# Nanobody substitutions against a Vibrio FeoA domain protein

The target is a FeoA domain-containing protein from Vibrio.

Target sequence: MSTVQPGQHYTVDKYTKEMSLDFRHRLMAMGMIPGSTFQVIRKAPLGDPIEIEVKGFLLSLRKKELSLLNISPRKL

Starting nanobody, numbered sequentially along the chain: QVQLVESGGGSVQAGGSLRLSCAASGTTSRIAAMGWFRQAPGKEREGVAALNILIDIPYYADSVKGRFTVSLDNAKNTVYLQMNSLKPEDTALYYCAASRSSTYLLLEESLYDYWGQGTQVTVSA

This is the structural model for those sequences.
Amino acid sequence: MSTVQPGQHYTVDKYTKEMSLDFRHRLMAMGMIPGSTFQVIRKAPLGDPIEIEVKGFLLSLRKKELSLLNISPRKL
Amino acid sequence: QVQLVESGGGSVQAGGSLRLSCAASGTTSRIAAMGWFRQAPGKEREGVAALNILIDIPYYADSVKGRFTVSLDNAKNTVYLQMNSLKPEDTALYYCAASRSSTYLLLEESLYDYWGQGTQVTVSA
Repeated sequence: MSTVQPGQHYTVDKYTKEMSLDFRHRLMAMGMIPGSTFQVIRKAPLGDPIEIEVKGFLLSLRKKELSLLNISPRKL
Repeated sequence: QVQLVESGGGSVQAGGSLRLSCAASGTTSRIAAMGWFRQAPGKEREGVAALNILIDIPYYADSVKGRFTVSLDNAKNTVYLQMNSLKPEDTALYYCAASRSSTYLLLEESLYDYWGQGTQVTVSA
């Protein structure tokens, strides 16, 4: 059991209703949708924000933003 | 399969402290959240404290904020609940729970896939 780690993959299980429309639309445009996977690329020195890759796009998410998704570790 | 074993329960006078432990075993690499729930006699089980393990964010019920602290020892796959300034109202059977998915709604029972058998905490006046 650990925090997200660089190089590891995670599954987006679902969005939550607490997400703003702007945030939801941004993730949808990049293909970060329920059922998709993303890879953690790196964490900033204090562990926040977190840089991820999804469908070839890089984006940085704050922990609070990531907490608005249901996510789970993947077996890759 | 994940198995959860709670320990650290007991009796204490009001104002005292206890630390509960929950050791996880099995496929623990798949665990994304762990939480503590409690059930007093005649009441529904309620969420007390939980940890979104993936991003290291804790969540607390209003009734325990400032008194209880949830933490993880990832080397031991063990979650702790440090309970300070205990009150008689904290008397309950305390359960550890784990989920394969994590979000901000960690105090809801429906998120959790695995449950321990509970450890009793009794706080006397």

All structures and binding effects described here were predicted by computation, and none was measured.

## Step 1: N52->G + S101->R + Y104->W

In the binder's CDR2, N52 grazed target S67. In CDR3, S101 hydrogen-bonded to target D13, while Y104 lay against T16 and E18 and shared a backbone hydrogen bond with S67. Predicted affinity fell far below that of the parent sequence, the best design so far. No reliable complex emerged, and the loss could not be assigned to one substitution.

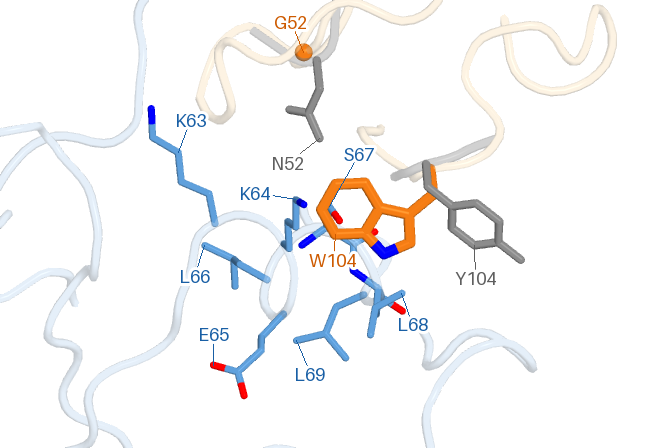
Y104->W and N52->G overlaid on the earlier pose near target K63 to L69, with old side chains gray, new ones orange and target residues blue. Here and below, any dashes link polar atoms that lie close in one sampled model; the text counts only contacts that most of the models share.

## Step 2: Y104->V

This step replaced only the tyrosine resting on target T16 and E18. Computed binding stayed about level, and the parent sequence was kept. Valine lost T16 but packed against E18 and S67 and retained the backbone bond, suggesting that the aromatic ring was dispensable.

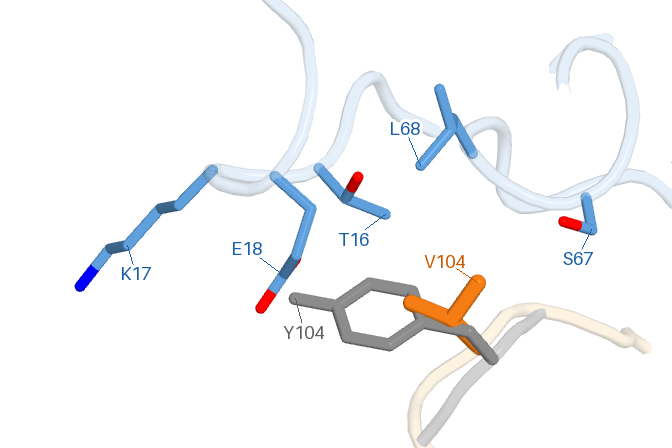
Y104->V beside target T16, E18 and S67.

## Step 3: I53->N

Binder I53, in CDR2, sat against M1 and S2 at the target's N-terminus. Predicted affinity decreased sharply, and no dependable pose remained. A polar amide was probably a poor replacement for a branched hydrocarbon next to methionine.

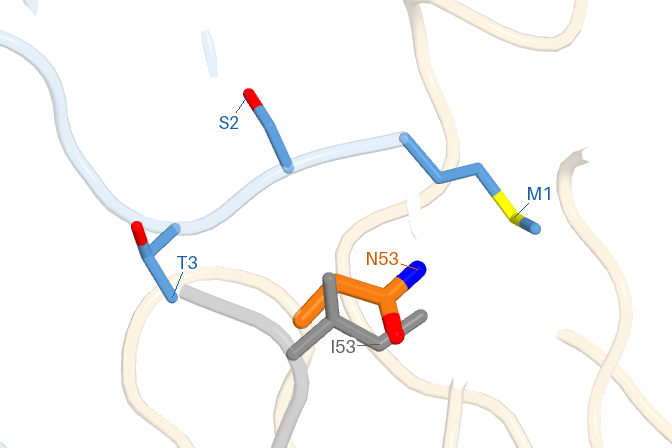
I53->N overlaid on the earlier pose beside target M1, S2 and T3.

## Step 4: I31->Q + I55->W + Y59->F

I31 in CDR1 touched target M1. In CDR2, I55 packed against target K63, L66 and S67, its backbone hydrogen-bonding to K63, and Y59 brushed S67. The variant scored far below the parent sequence and could not be placed with confidence. Tryptophan may have been too bulky, although the other substitutions could have contributed.

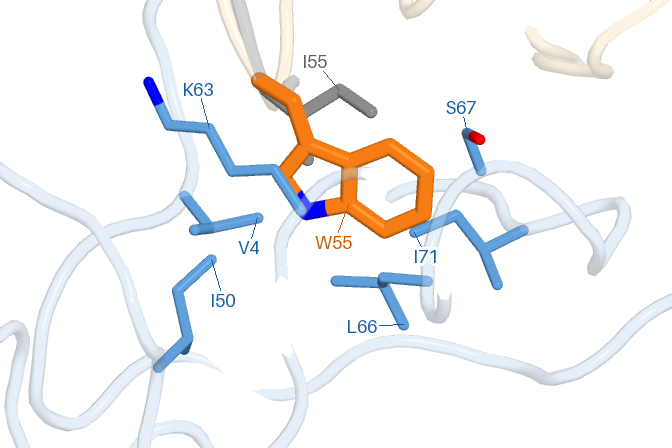
I55->W overlaid on the earlier pose among target V4, I50, K63, L66 and I71.

## Step 5: D56->L

D56 in CDR2 made only glancing contact with target T3 and K63. Computed binding went down steeply, leaving no credible pose. Such light contacts did not explain the loss; the aspartate may have shaped the loop or complemented the lysine's charge.

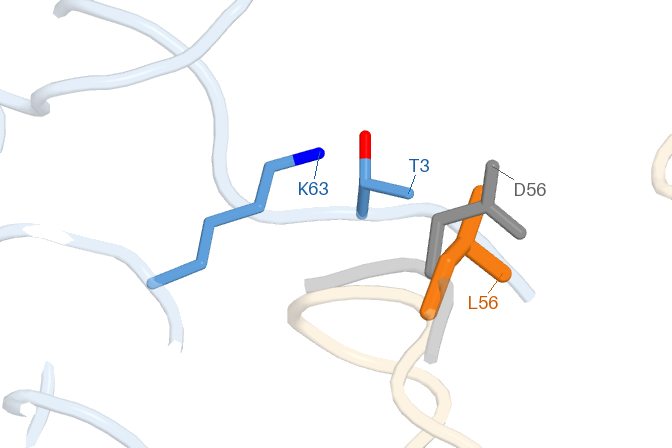
D56->L near target T3 and K63.

## Step 6: T28->Y + S29->A + I55->K

CDR1 residues T28 and S29 lightly touched target M1 and P73, respectively, and I55 lay against K63, L66 and S67. Predicted affinity was much lower, with the docking left uncertain. A lysine beside target K63 and L66 could bring both charge repulsion and poorer hydrophobic packing, but it was not tested alone.

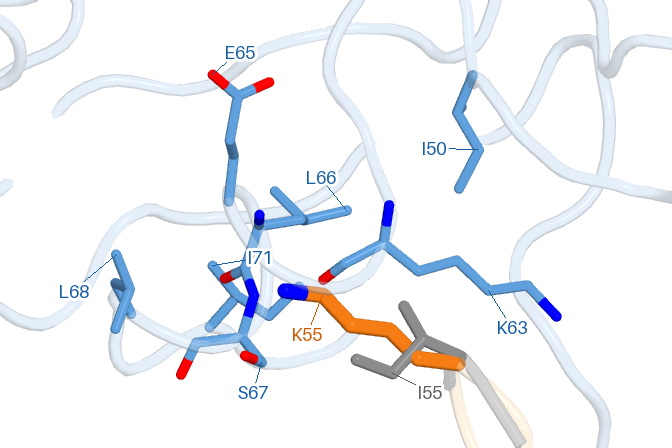
I55->K overlaid on the earlier pose near target I50, K63, L66 and I71.

## Step 7: I55->Y + I57->Q + Y104->M

The CDR2 isoleucines I55 and I57 both leaned on target K63, and Y104 covered T16 and E18. This combination scored well below the parent sequence and yielded no trustworthy complex. Adding polar groups at both CDR2 positions may have spoiled their packing, though the methionine's share was unknown.

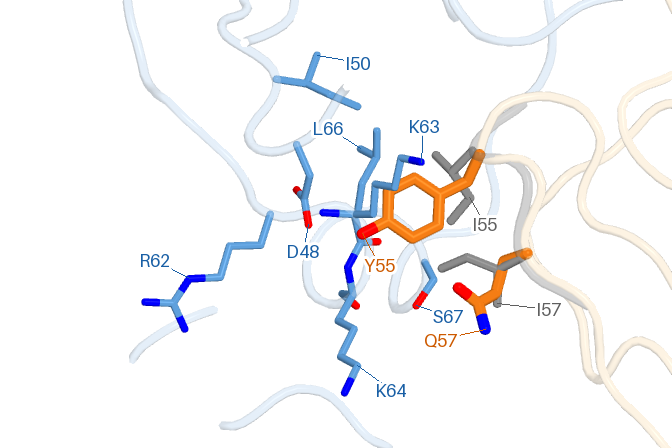
I55->Y and I57->Q overlaid on the earlier pose around target I50, K63, L66 and S67.

## Step 8: S101->R + T103->R

Binder S101 hydrogen-bonded to target D13. T103 hydrogen-bonded to the backbone of target S67 and L69, and both bonded to and packed against N70. Predicted affinity decreased greatly, and the pose became unreliable. Long arginines probably could not fit where short hydroxyl side chains had approached the target, even with acidic D13 nearby.

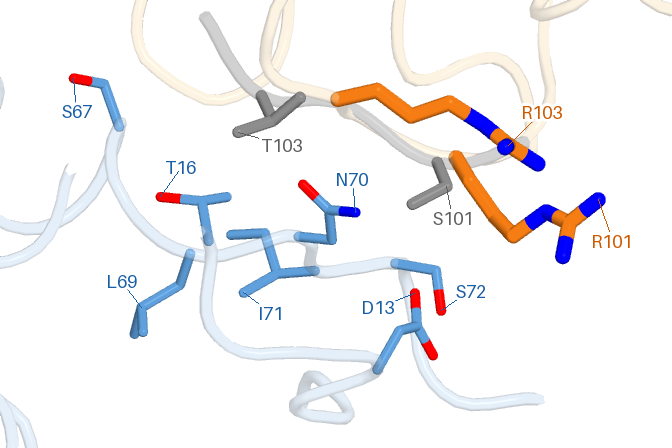
S101->R and T103->R near target D13, S67, L69 and N70.

## Step 9: S102->F + Y104->K

The backbone of binder S102 paired with that of target I71, as Y104's did with S67. Computed binding dropped a long way, and no convincing arrangement was found. With the chains so close, phenylalanine may have lacked room, although its effect could not be separated from the lysine's.

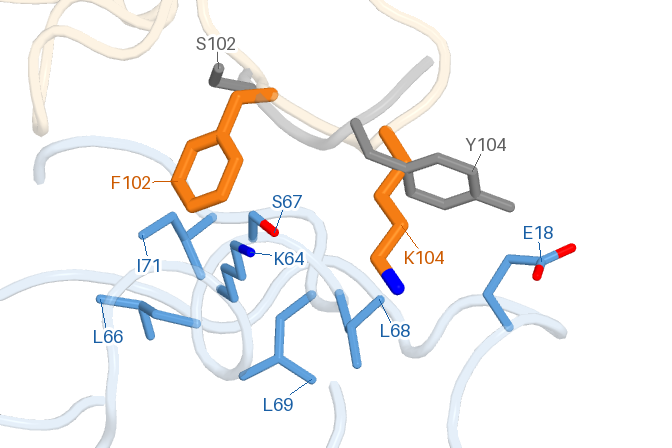
S102->F and Y104->K overlaid on the earlier pose near target E18, S67, L69 and I71.

## Step 10: R30->Y + S102->Y

R30 in CDR1 rested against target K75, and S102 held its backbone bond to I71. Predicted affinity was far lower, again without a secure pose. A second failure involving a ring at 102 was consistent with crowding, but replacing R30 could also have mattered. The starting design remained the parent sequence.

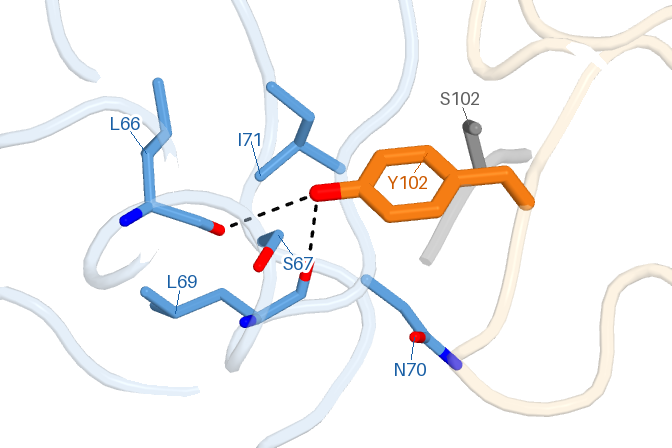
S102->Y beside target L66, S67, L69, N70 and I71.

## Step 11: I55->F + R100->T + Y104->P

I55 contacted target K63, L66 and S67. In CDR3, R100 skimmed target I71, S72 and P73, and Y104 touched T16, E18 and S67. Predicted affinity increased, and all three substitutions entered the parent sequence.

F55 kept the isoleucine's contacts and also reached target V4, I50 and I71. P104, which has no backbone NH, lost the bond to S67 but packed against T16, E18 and L68, while T100 remained peripheral. Binder L54 gained packing with target V4 and lost it with P73, and T103 lost its hydrogen bond to N70. Fuller occupation of a hydrophobic patch by phenylalanine was a plausible reason for the gain, though no substitution was isolated.

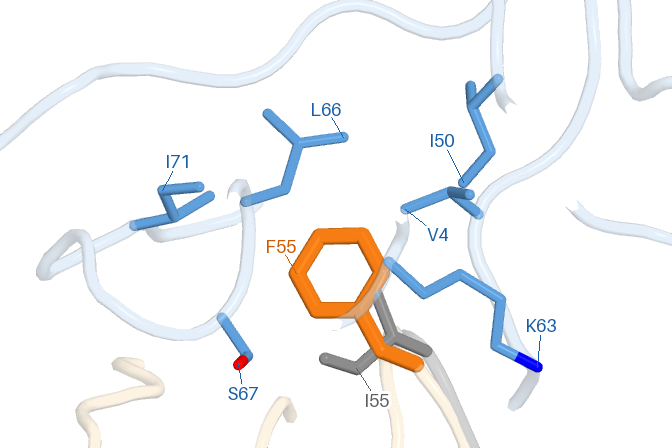
I55->F among target V4, I50, K63, L66, S67 and I71.

## Step 12: S102->V

In the new parent sequence, binder S102 hydrogen-bonded to the backbone of target I71 through both its own backbone and its hydroxyl. Computed binding went up, and valine was carried forward. V102 preserved the backbone pairing, added a backbone hydrogen bond to N70 and packed against I71. A small β-branched side chain likely suited this strand-like pairing while adding nonpolar contact.

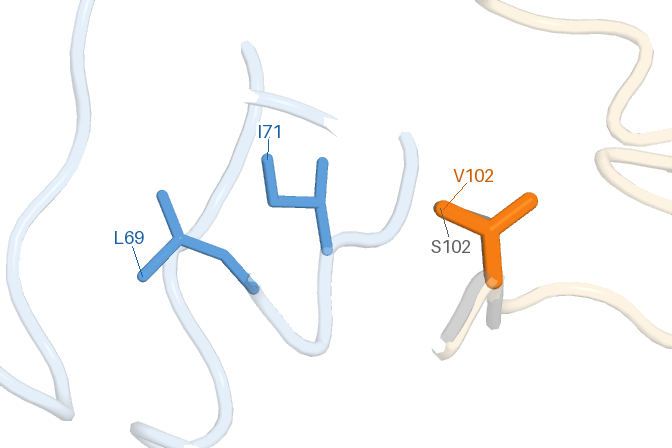
S102->V beside target L69 and I71.

## Step 13: T28->V + I53->W + T103->I

Binder T28 grazed target M1, and I53 packed against M1 and S2. T103 by now only brushed T16, S67, L69 and N70. The variant scored far below the parent sequence, with no well-defined complex. Extra bulk at 53 or 103 may have forced the loops away from the target.

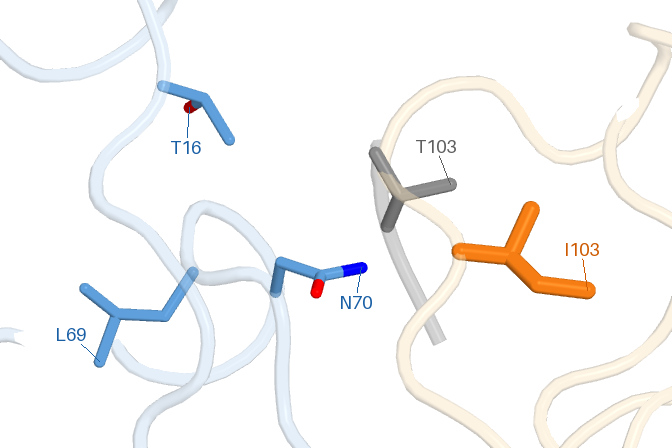
T103->I overlaid on the earlier pose near target T16, L69 and N70.

## Step 14: I53->P + L54->A + T103->L

I53 lay on target M1 and S2. Its neighbor L54 paired backbones with target V4 and packed against V4 and Y10, while T103 made only light contacts. Predicted affinity decreased drastically, and the binder had no settled position. Proline could have distorted the paired backbone and alanine would have removed packing, although L103 might also have interfered.

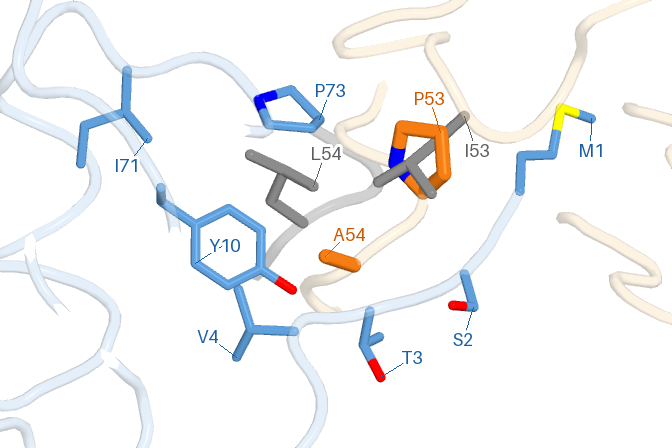
I53->P and L54->A overlaid on the earlier pose near target M1, S2, V4 and Y10.

## Step 15: V102->T

Binder V102 packed against target I71 and made backbone hydrogen bonds to N70 and I71. Predicted affinity was essentially unchanged, so valine stayed. Threonine kept those bonds and traded the packing for side-chain hydrogen bonds to the backbone of L69 and I71. Since serine had scored below valine, the branched shape seemed to matter more than polarity.

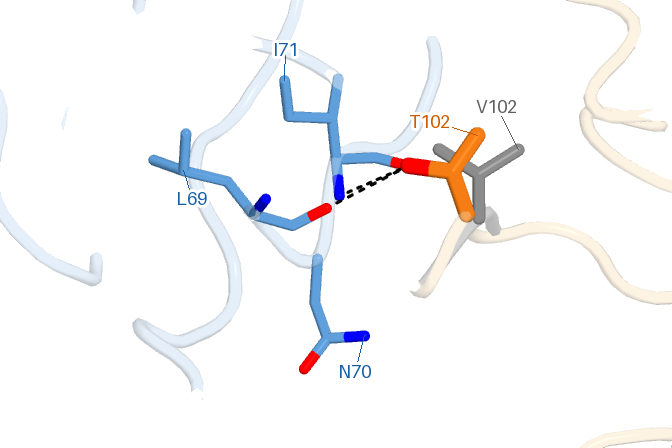
V102->T beside target L69, N70 and I71.

## Step 16: T103->G + L111->F

T103 lightly touched target T16, S67, L69 and N70, whereas L111, further along CDR3, had no persistent target contact. The pair scored above the parent sequence, and both substitutions were retained.

G103 still grazed S67, L69 and N70, and F111 just reached N70. Binder L54 gained packing with target I71, while F55 lost it with S67. These small shifts did not clearly explain the gain. Glycine may have eased the loop's fit, or phenylalanine may have supported its fold.

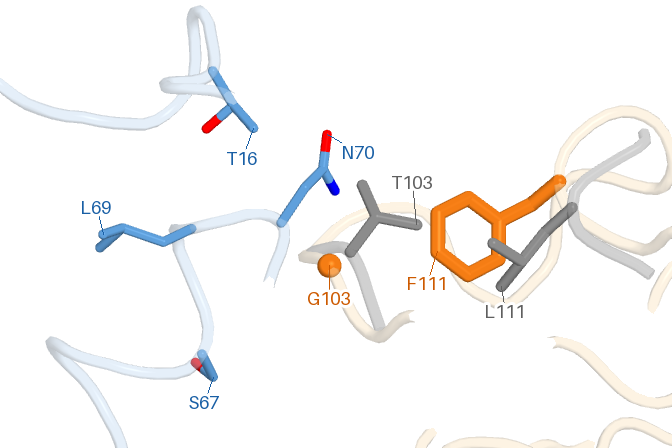
T103->G and L111->F near target T16, S67, L69 and N70.

## Step 17: I57->K + T100->R + F111->L

Binder I57 packed against target K63. T100 skimmed I71, S72 and P73, and F111 brushed N70; both were returned to their starting residues. Computed binding went down markedly, and the parent sequence stood.

K57 made no lasting target contact, while R100 and L111 touched as lightly as their predecessors. Binder L54 lost packing with target V4, and A32 gained it with P73. Repulsion between K57 and target K63 was a plausible cause, but the reversions may have shared responsibility.

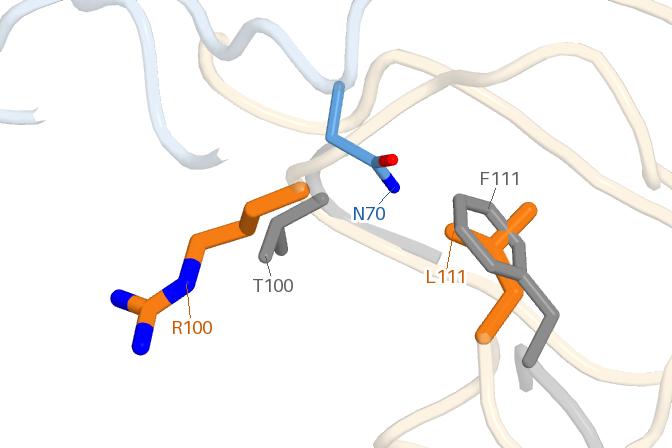
T100->R and F111->L with target N70.

## Step 18: I31->T

I31 in CDR1 lay against target M1. The variant scored about even with the parent sequence and was not adopted. Threonine still packed against M1, as did framework A24, while binder L54 lost its packing with target I71. A smaller branched residue apparently sufficed here.

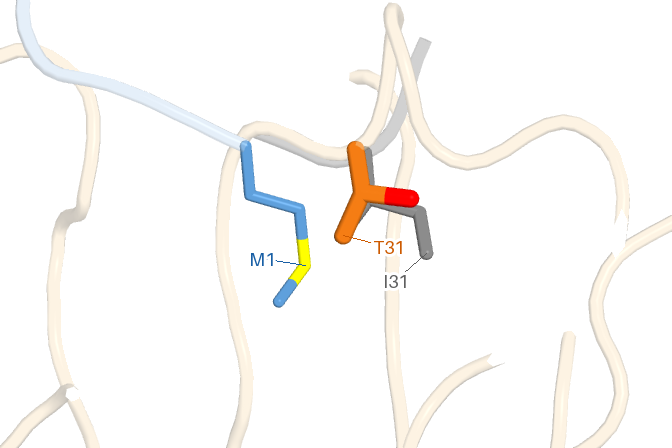
I31->T beside target M1.

## Step 19: F55->I + L105->D

Binder F55 packed against target V4, I50, K63, L66 and I71, and L105 in CDR3 rested on E18. Predicted affinity was lower, and neither substitution was kept.

I55 regained packing with S67 and a backbone bond to K63 but no longer packed against V4, I50 or I71. D105 placed a negative charge close to target E18. Binder L54 also lost packing with V4, while A24 gained it with M1. Reduced hydrophobic contact and charge repulsion could each have contributed.

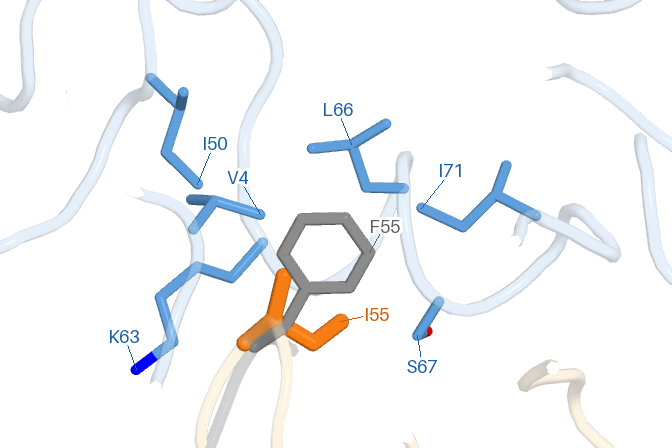
F55->I among target V4, I50, K63, L66, S67 and I71.

## The final design and the target's preferences

The best design came from step 16 and carried I55->F + R100->T + S102->V + T103->G + Y104->P + L111->F. Its predicted affinity was far higher than the starting nanobody's, and its interface was modelled with confidence.

Final sequence: QVQLVESGGGSVQAGGSLRLSCAASGTTSRIAAMGWFRQAPGKEREGVAALNILFDIPYYADSVKGRFTVSLDNAKNTVYLQMNSLKPEDTALYYCAASTSVGPLLLEESFYDYWGQGTQVTVSA

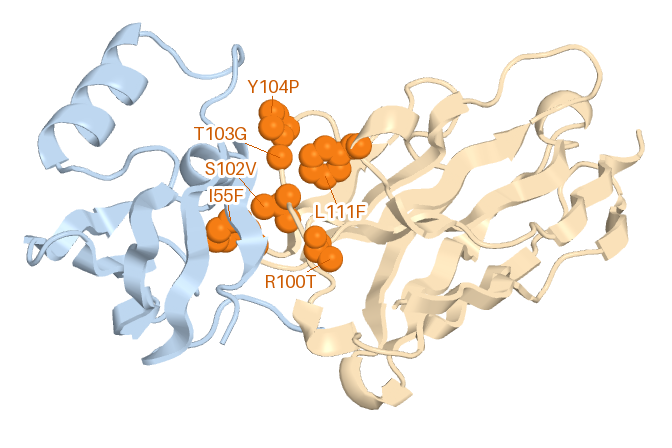
The final complex, with the target pale blue, the binder pale orange and side chains that differ from the start shown as orange spheres.

The predictions favored a hydrophobic CDR2. Binder I53 covered target M1 and S2, and L54 paired backbones with V4 while packing against V4, Y10, I71 and P73. F55 spanned the patch formed by V4, I50, K63, L66 and I71, with I57 alongside K63. Binder I31, M34 and framework N77 also surrounded target M1, and threonine was tolerated at 31. R30 hydrogen-bonded to the backbone of target P73 and R74 and lay against K75.

In CDR3, the predictions favored compact residues that let the backbone approach the target strand at N70 and I71. Valine or threonine suited 102, and glycine at 103 arrived together with phenylalanine at 111. Position 104 did not need a ring as large as tyrosine's: P104 packed against target T16, E18 and L68, with L105 also on E18.

The clearest substitutions to avoid were I53->N and D56->L, each of which sharply lowered predicted affinity alone. Evidence from combined substitutions also argued, less firmly, against large side chains at 101 to 103, tryptophan or tyrosine at 55, lysine at 55 or 57 beside target K63, and aspartate at 105 beside target E18.